Stepwise mutation of a nanobody against transcription elongation factor GreA

Target, GreA from Bacteroidota: METPTYLTKEGFEKLKNKLNKLIHEERPQIAQMIAEAREKGDITENAEYDAAKDAQSKLENEISQLQLLLANVKIIEEDEIDKSQVRILTVVTIKNLSNNQIISYKLVPDKEADLKQKHLGINSPVAQALLGKKIDDIVEINVPAGIIKYKILKIE

Starting nanobody (numbered sequentially, without an antibody scheme): QVQLVESGGGLVQAGGSLRLSCAASGRTDGIDYMGWFRQAPGKERESVAAIRLSDGNTHYADSVKGRFTISRDNSKNTVYLQMNSLKPEDTAVYYCAAALAEWFSGLNVYQYWGQGTQVTVSS

Predicted starting complex, target first:
Amino acid sequence: METPTYLTKEGFEKLKNKLNKLIHEERPQIAQMIAEAREKGDITENAEYDAAKDAQSKLENEISQLQLLLANVKIIEEDEIDKSQVRILTVVTIKNLSNNQIISYKLVPDKEADLKQKHLGINSPVAQALLGKKIDDIVEINVPAGIIKYKILKIE
Amino acid sequence: QVQLVESGGGLVQAGGSLRLSCAASGRTDGIDYMGWFRQAPGKERESVAAIRLSDGNTHYADSVKGRFTISRDNSKNTVYLQMNSLKPEDTAVYYCAAALAEWFSGLNVYQYWGQGTQVTVSS
Repeated sequence: METPTYLTKEGFEKLKNKLNKLIHEERPQIAQMIAEAREKGDITENAEYDAAKDAQSKLENEISQLQLLLANVKIIEEDEIDKSQVRILTVVTIKNLSNNQIISYKLVPDKEADLKQKHLGINSPVAQALLGKKIDDIVEINVPAGIIKYKILKIE
Repeated sequence: QVQLVESGGGLVQAGGSLRLSCAASGRTDGIDYMGWFRQAPGKERESVAAIRLSDGNTHYADSVKGRFTISRDNSKNTVYLQMNSLKPEDTAVYYCAAALAEWFSGLNVYQYWGQGTQVTVSS
């Protein structure tokens, strides 16, 4: 674990809140499930107990992975971003030249990617094709139906 | 990380057939589409065929419809391109590609690429 995980301040706080919820809410809930399964009989042949132990194992793994991630974080600040080129934390508006559809995405650290919020992870193939490009540049994106050309309309 | 290895290329006379294979290895559990692209010397890369691993849905370039068939192994780790009625204009390096289930504007975007296999069709 030599390479830090890059996050915005908001992304870091979100993951810290998730970790707190796992430790202080979900962990006790699973402990309760195990206790309730034990009350129903012999634990060696108890499917409810086996399911609860499996859930416990998955929860503890998730907690461990999140603790490791958060122990090695570097915060990215949105101080002064040169918007003459596509960069991380810029919002890029692009036009699909095949159908004239226009869409906008914000380029974010991979751990903060969220397609519902139009947040595109920086290491995705589309973000990589866009990085360093300027308004009016054309990029090519390979998809199952062929090759799509996008024109950059705006960087904000 | 996903690795893609193509095989089955070679030299064939016009009208002949070849079958290309692409084996995927590594972290393959997120792959949604696999497909084939080709590039002849001095020309732009072009799409040839694609198949969705979950339901078998396919796409073909107009230039190969009726001659090429893409298929998948039941394991979903290997795809094939059956190339029939080959023409000299089919001569190219053929690349396998894989796209994850991540969606951009409702589209899968190819993220992993093989190193390519040469197909040469002589007249």

All structures and binding effects described here were computed, and however plausible, none was measured.

Step 1. H59Y in CDR2 and Y110F in CDR3 ranked far lower than the starting design, which remained the reference. Binder His59 had grazed target Pro144, while Tyr110 had formed a backbone-to-backbone hydrogen bond with target Asn142 and packed along Asn142, Val143 and Pro144. The variant could not be placed reliably, so contacts did not explain why two modest changes cost so much.

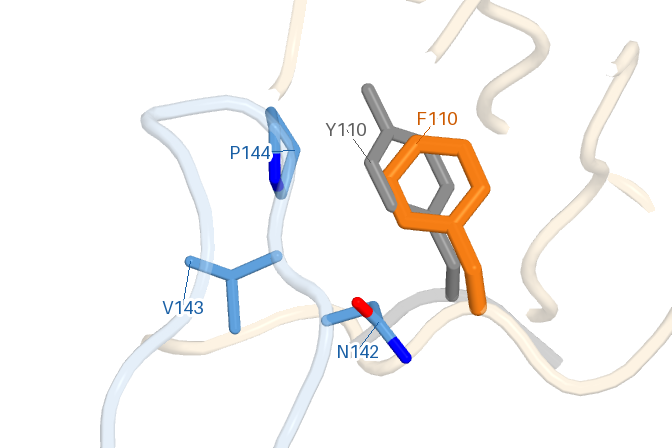
Y110F beside target Asn142, Val143 and Pro144, with the old side chain in gray, the new one in orange and the target in blue. Throughout, dashed lines are the polar contacts of just the one model drawn; the text goes by what most predictions agree on, which may be fewer bonds.

Step 2. With S105D, L107Y and Y110F in CDR3, the modelled interface improved, and this variant became the reference. Binder Ser105 had hydrogen-bonded through its backbone to target Tyr105; Asp105 instead bonded to target Asn96 and Tyr150 and packed against Ile103 and Tyr150. Binder Tyr107 kept leucine's contact with target Val143, reached Ile148 and also hydrogen-bonded to Asn96. Phe110 preserved the contacts of the tyrosine it replaced. The new polar pairings plausibly helped, although no mutation was isolated.

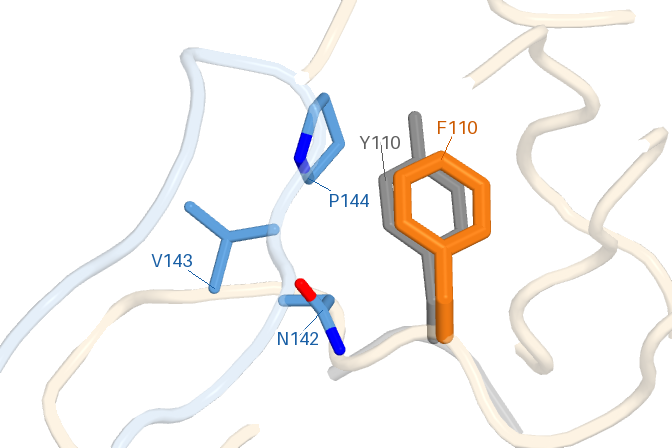
Y110F with target Asn142, Val143 and Pro144.

Step 3. The CDR3 mutations F104V, N108R and F110E were predicted to impair binding severely, and no dependable pose emerged. Binder Phe104 had nestled among target Ile94, Ile103, Tyr105, Leu120, Val126 and Tyr150, while Asn108 and Phe110 had both lain against target Pro144. Removing two aromatic rings and bringing two charges to a largely nonpolar surface probably undermined the packing.

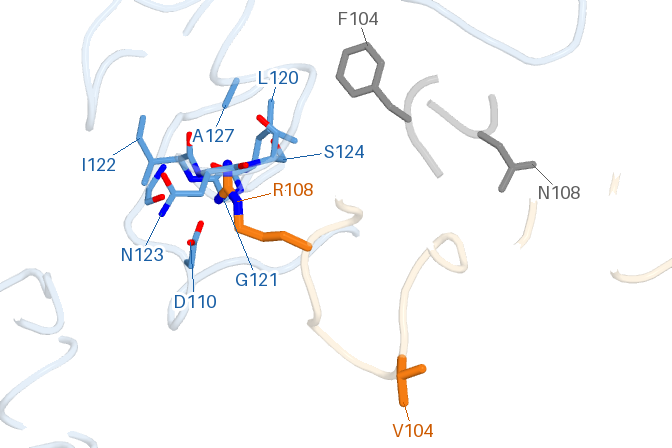
F104V and N108R overlaid on the earlier pose, with target Val108, Asp110, Leu120 to Ser124 and Ala127.

Step 4. Q111R, in CDR3, gave higher predicted affinity and was carried into the reference. Like glutamine, binder Arg111 packed against target Pro125, but it also hydrogen-bonded to the backbone of target Asn123. Its longer reach and ability to donate to a carbonyl offered a likely explanation.

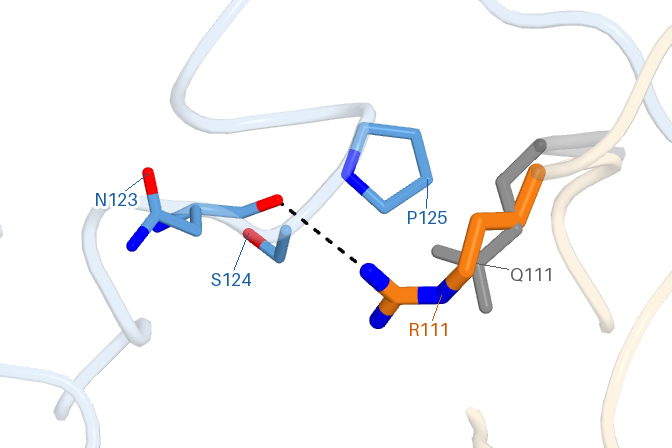
Q111R with target Asn123, Ser124 and Pro125.

Step 5. Combining G30D in CDR1 with F104D and R111E made the modelled interaction much weaker. The pose shifted, and binder Asp104 gave up most of the hydrophobic patch, retaining target Ile103 and forming a salt bridge with Lys118. Binder Glu111 lost the bond to target Asn123, and Asp30, at a previously uninvolved position, only brushed target Lys116. Binder Leu100 and Trp103 found new packing, but the Tyr107 bond to target Asn96 disappeared. The salt bridge apparently could not offset these losses.

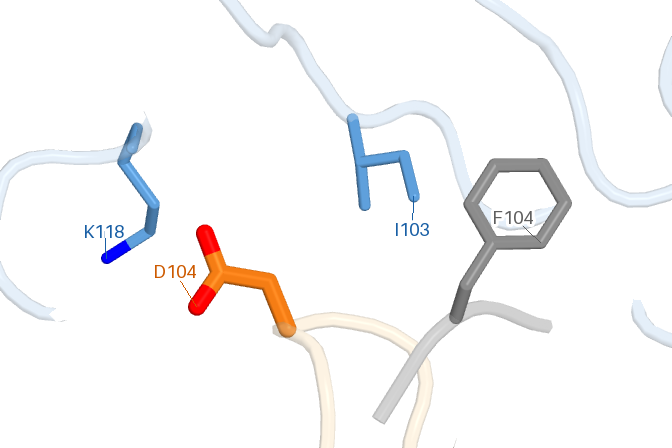
F104D with target Ile103 and Lys118, the old binder overlaid on the new pose.

Step 6. V109L, alone in CDR3, ranked far below the reference. Binder Val109 had fitted against target Pro125, Val126 and Ile141, whereas leucine kept only the first two. Since both side chains are hydrophobic, the result suggested a tight site that suited compact, beta-branched valine better than a longer residue.

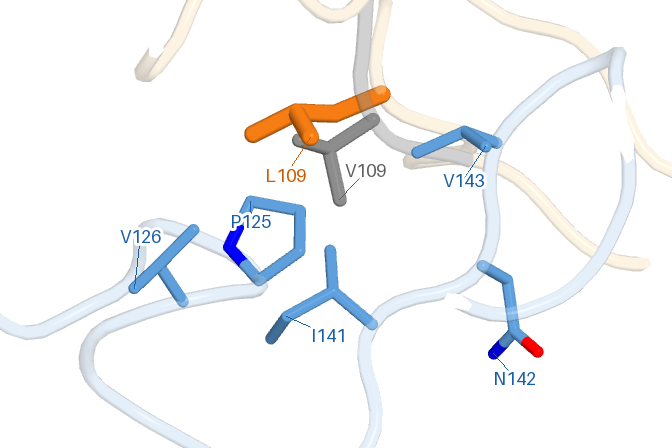
V109L with target Pro125, Val126, Ile141, Asn142 and Val143.

Step 7. After F104Y and F110K, the modelled interface deteriorated sharply, leaving no credible pose. Binder Tyr104 would have brought a hydroxyl into the target's hydrophobic patch, and Lys110 would have replaced the ring along target Asn142 to Pro144 with a flexible, charged chain. Either could have been responsible.

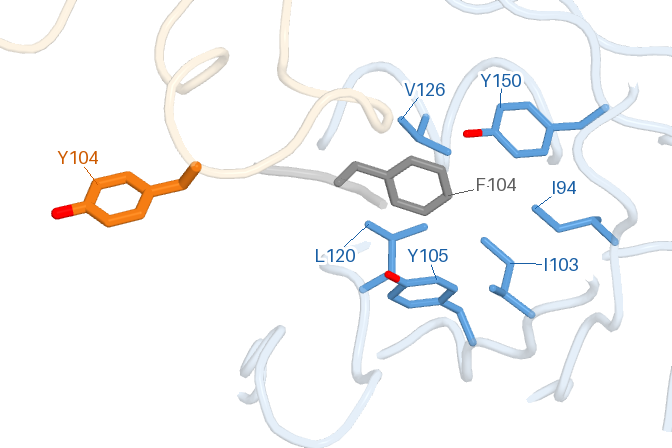
F104Y overlaid on the earlier pose, with target Ile94, Ile103, Tyr105, Leu120, Val126 and Tyr150.

Step 8. F104L on its own was predicted to impair binding greatly. Binder Leu104 held on to target Tyr105 and Val126 but no longer reached Ile94, Ile103, Leu120 or Tyr150. Binder Asp105 also lost target Ile103, although Glu102 gained Leu115. Hydrophobicity alone thus seemed insufficient, with the broad, flat phenyl ring needed to span the patch.

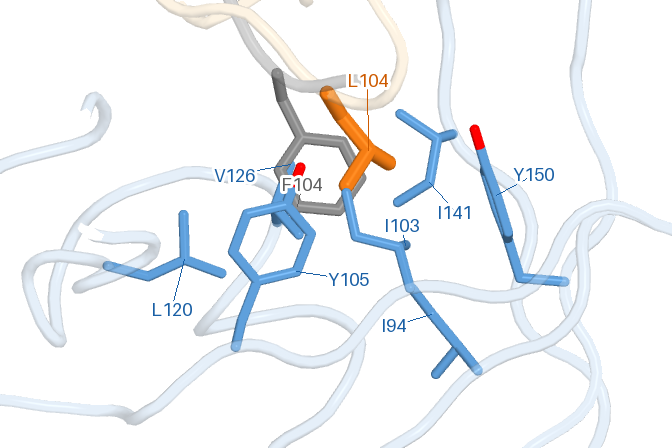
F104L with target Ile94, Ile103, Tyr105, Leu120, Val126, Ile141 and Tyr150.

Step 9. For R111P, predicted affinity was far lower, and the binder's placement became uncertain. Binder Arg111 had contacted target Asn123 and Pro125. Proline removed the side-chain donor, but it also restricts the backbone and lacks an amide hydrogen, which may have distorted CDR3 right beside Phe110.

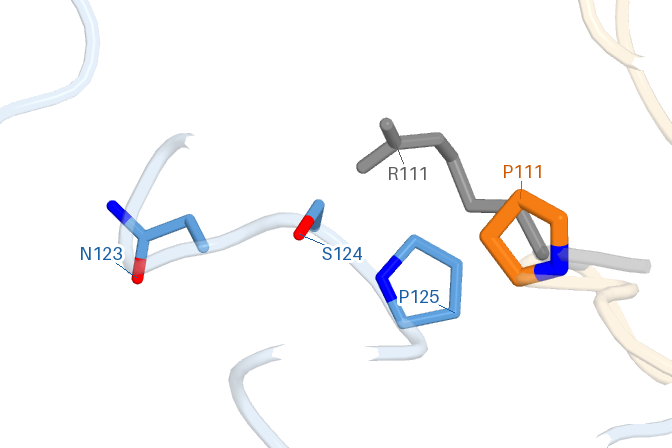
R111P overlaid on the earlier pose, with target Asn123, Ser124 and Pro125.

Step 10. W103Y and D105W, both in CDR3, ranked lower. Binder residue 103 merely skimmed target Leu115 before and after. Binder Trp105 spread over target Gln101, Ile102, Ile103 and Tyr150 but forfeited the aspartate's hydrogen bonds to Asn96 and Tyr150, while neighbouring Phe104 lost target Ile94 and Ile103. Added bulk appeared to be a poor exchange for those polar contacts.

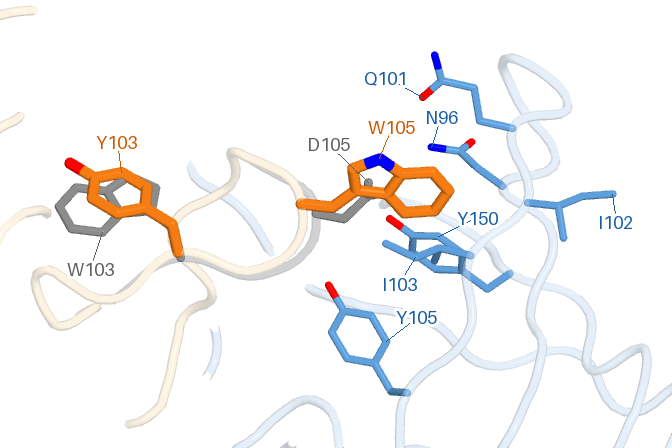
D105W and W103Y with target Asn96, Gln101, Ile102, Ile103, Tyr105 and Tyr150.

Step 11. Pairing H59Y with W103L made the modelled interaction stronger, and both mutations entered the reference. Binder Tyr59 packed on target Pro144 and Ala145, as histidine had by this stage, and Leu103 remained marginal to target Leu115. Binder Glu102 gained packing on target Leu115, while Phe104 lost Ile94. These small changes did not clearly explain the gain. H59Y and Y110F, unfavourable together in step 1, now coexisted, suggesting that their effect depended on the surrounding sequence.

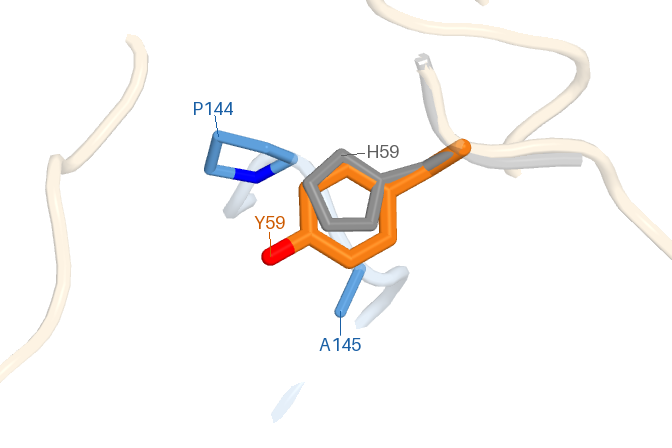
H59Y with target Pro144 and Ala145.

Step 12. With Y59R, Y107S and N108K, the design ranked much lower and had no well-defined pose. Serine was presumably too short to reproduce binder Tyr107's bond to target Asn96 and its packing on Val143 and Ile148. Binder Arg59 and Lys108 also put positive charges at positions that had faced nonpolar target Pro144. The contributions could not be separated.

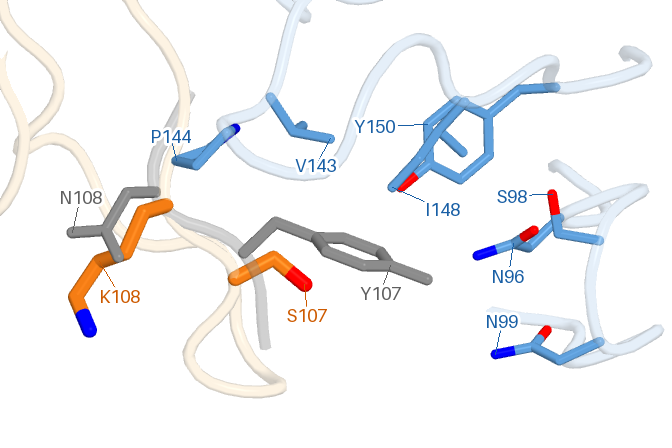
Y107S and N108K with target Asn96, Ser98, Asn99, Val143, Pro144, Ile148 and Tyr150.

Step 13. Y59H, F104L and Y107L caused the modelled interface to deteriorate greatly. Binder His59 retained target Pro144 and Ala145, but Leu104 again reached only target Tyr105 and Val126, and Leu107 kept Val143 while losing Asn96 and Ile148. Given step 8, F104L could have accounted for much of the decline.

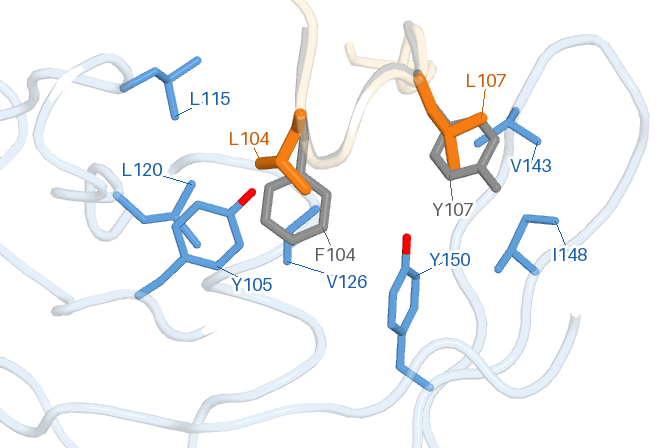
F104L and Y107L with target Tyr105, Leu115, Leu120, Val126, Val143, Ile148 and Tyr150.

Step 14. Y59E, D105E and F110Y left predicted affinity about the same, and the reference was kept. Binder Glu59 loosened its contact with target Pro144 and Ala145. The longer Glu105 traded bonds to target Asn96 and Tyr150 for one to Tyr105 and a salt bridge with Lys118, while binder Tyr110 behaved like phenylalanine. Binder Ser47 bonded to the backbone of target Pro144, and Arg111 regained its bond to Asn123, absent in this reference. Gains and losses may have cancelled.

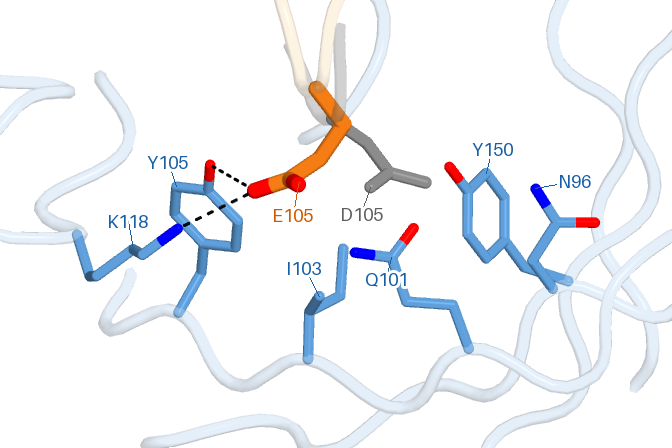
D105E with target Asn96, Gln101, Ile103, Tyr105, Lys118 and Tyr150.

Step 15. R111A ranked level with the reference and was not adopted. Binder Arg111 now only packed on target Pro125, which alanine also managed. Binder Leu100 gained contact with that proline, and Ser47 lost target Gly146. Arginine thus appeared dispensable when its hydrogen bond was absent, supporting a backbone explanation for the proline result in step 9.

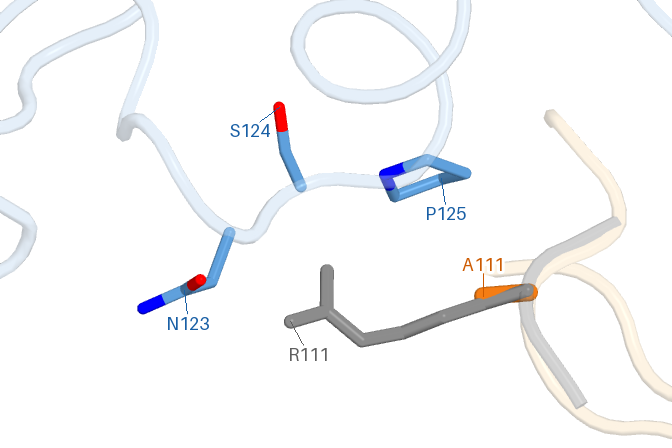
R111A with target Asn123, Ser124 and Pro125.

Step 16. Y33D in CDR1, together with Y107F, made the modelled interaction weaker. Binder Asp33 still contacted target Pro144, but offered a charge in place of a ring. Phe107 retained target Val143 and Ile148 yet, lacking a hydroxyl, lost the bond to Asn96. Binder Glu102 and Asn108 also lost their packing. Either mutation could have contributed.

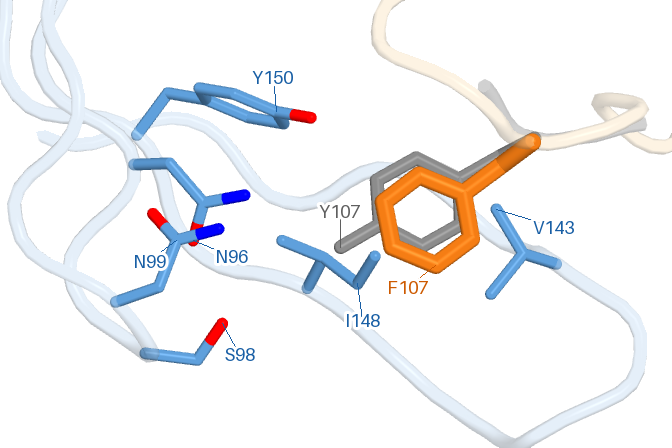
Y107F with target Asn96, Ser98, Asn99, Val143, Ile148 and Tyr150.

Step 17. Y59P was predicted to leave binding essentially unchanged, so the reference stood. Binder Pro59 kept target Pro144 and lost Ala145. This CDR2 position therefore seemed not to require an aromatic ring.

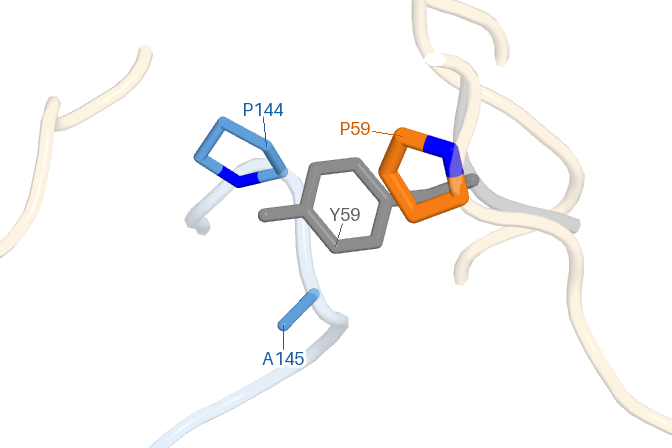
Y59P with target Pro144 and Ala145.

Step 18. On introducing L103F and N108F, predicted affinity was lower. Binder Phe103 still only grazed target Leu115, and Phe108 packed on Pro144 as asparagine had. Binder Glu102 lost target Leu115, while Ser47 exchanged packing on Gly146 for a bond to the Pro144 backbone. The larger rings found no new partners, though the contacts did not clearly explain the decline.

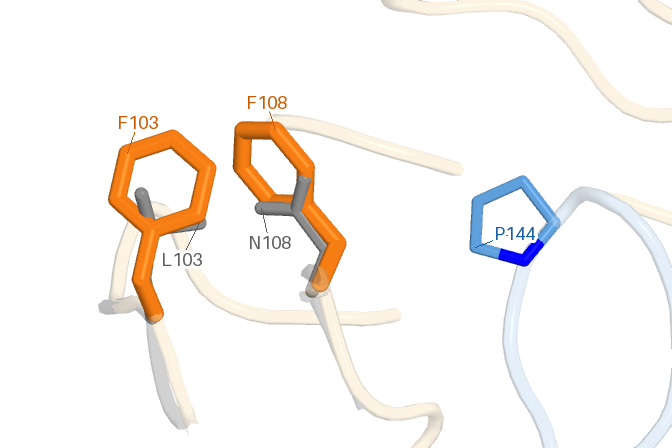
N108F and L103F with target Pro144.

The best design was the reference from step 11, carrying H59Y, W103L, S105D, L107Y, Y110F and Q111R. It ranked far higher than the start, with a confidently modelled interface.

Final sequence: QVQLVESGGGLVQAGGSLRLSCAASGRTDGIDYMGWFRQAPGKERESVAAIRLSDGNTYYADSVKGRFTISRDNSKNTVYLQMNSLKPEDTAVYYCAAALAELFDGYNVFRYWGQGTQVTVSS

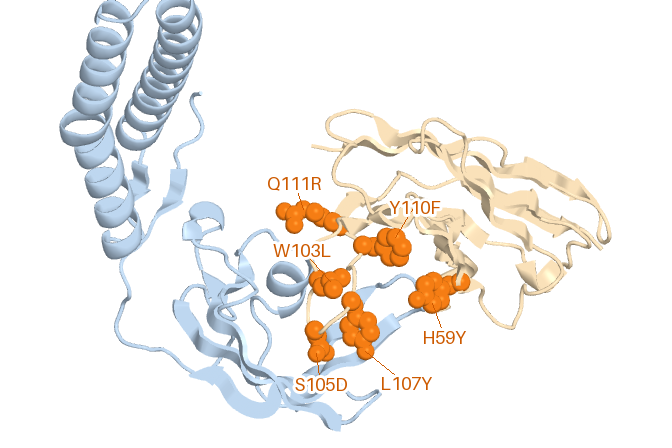
The final complex, with the target in pale blue, the binder in pale orange and side chains that differ from the start as orange spheres.

Overall, the predictions favoured a binder whose CDR3 closely fitted the target's hydrophobic surface: Phe104 spanning target Ile103, Tyr105, Leu120, Val126 and Tyr150, and compact Val109 against target Pro125, Val126 and Ile141. They favoured an aromatic residue at binder position 110, phenylalanine or tyrosine, lying along target Val143 and Pro144 with its backbone bonded to Asn142. On the polar edge, the preferred designs had an acidic residue at binder 105 and a tyrosine at 107 that could both pack and bond to target Asn96. Binder Tyr33 and Asn108 were best retained against target Pro144, although neither was tested alone, while positions 59 and 111 allowed some variety.

The predictions argued against leucine at binder 104 or 109 and proline at 111, each very costly on its own. Less directly, because they came in combinations, they disfavoured the other replacements tried for Phe104, charges at 108 or 110, bulky rings at 105 or 108, and removal of the Tyr107 hydroxyl.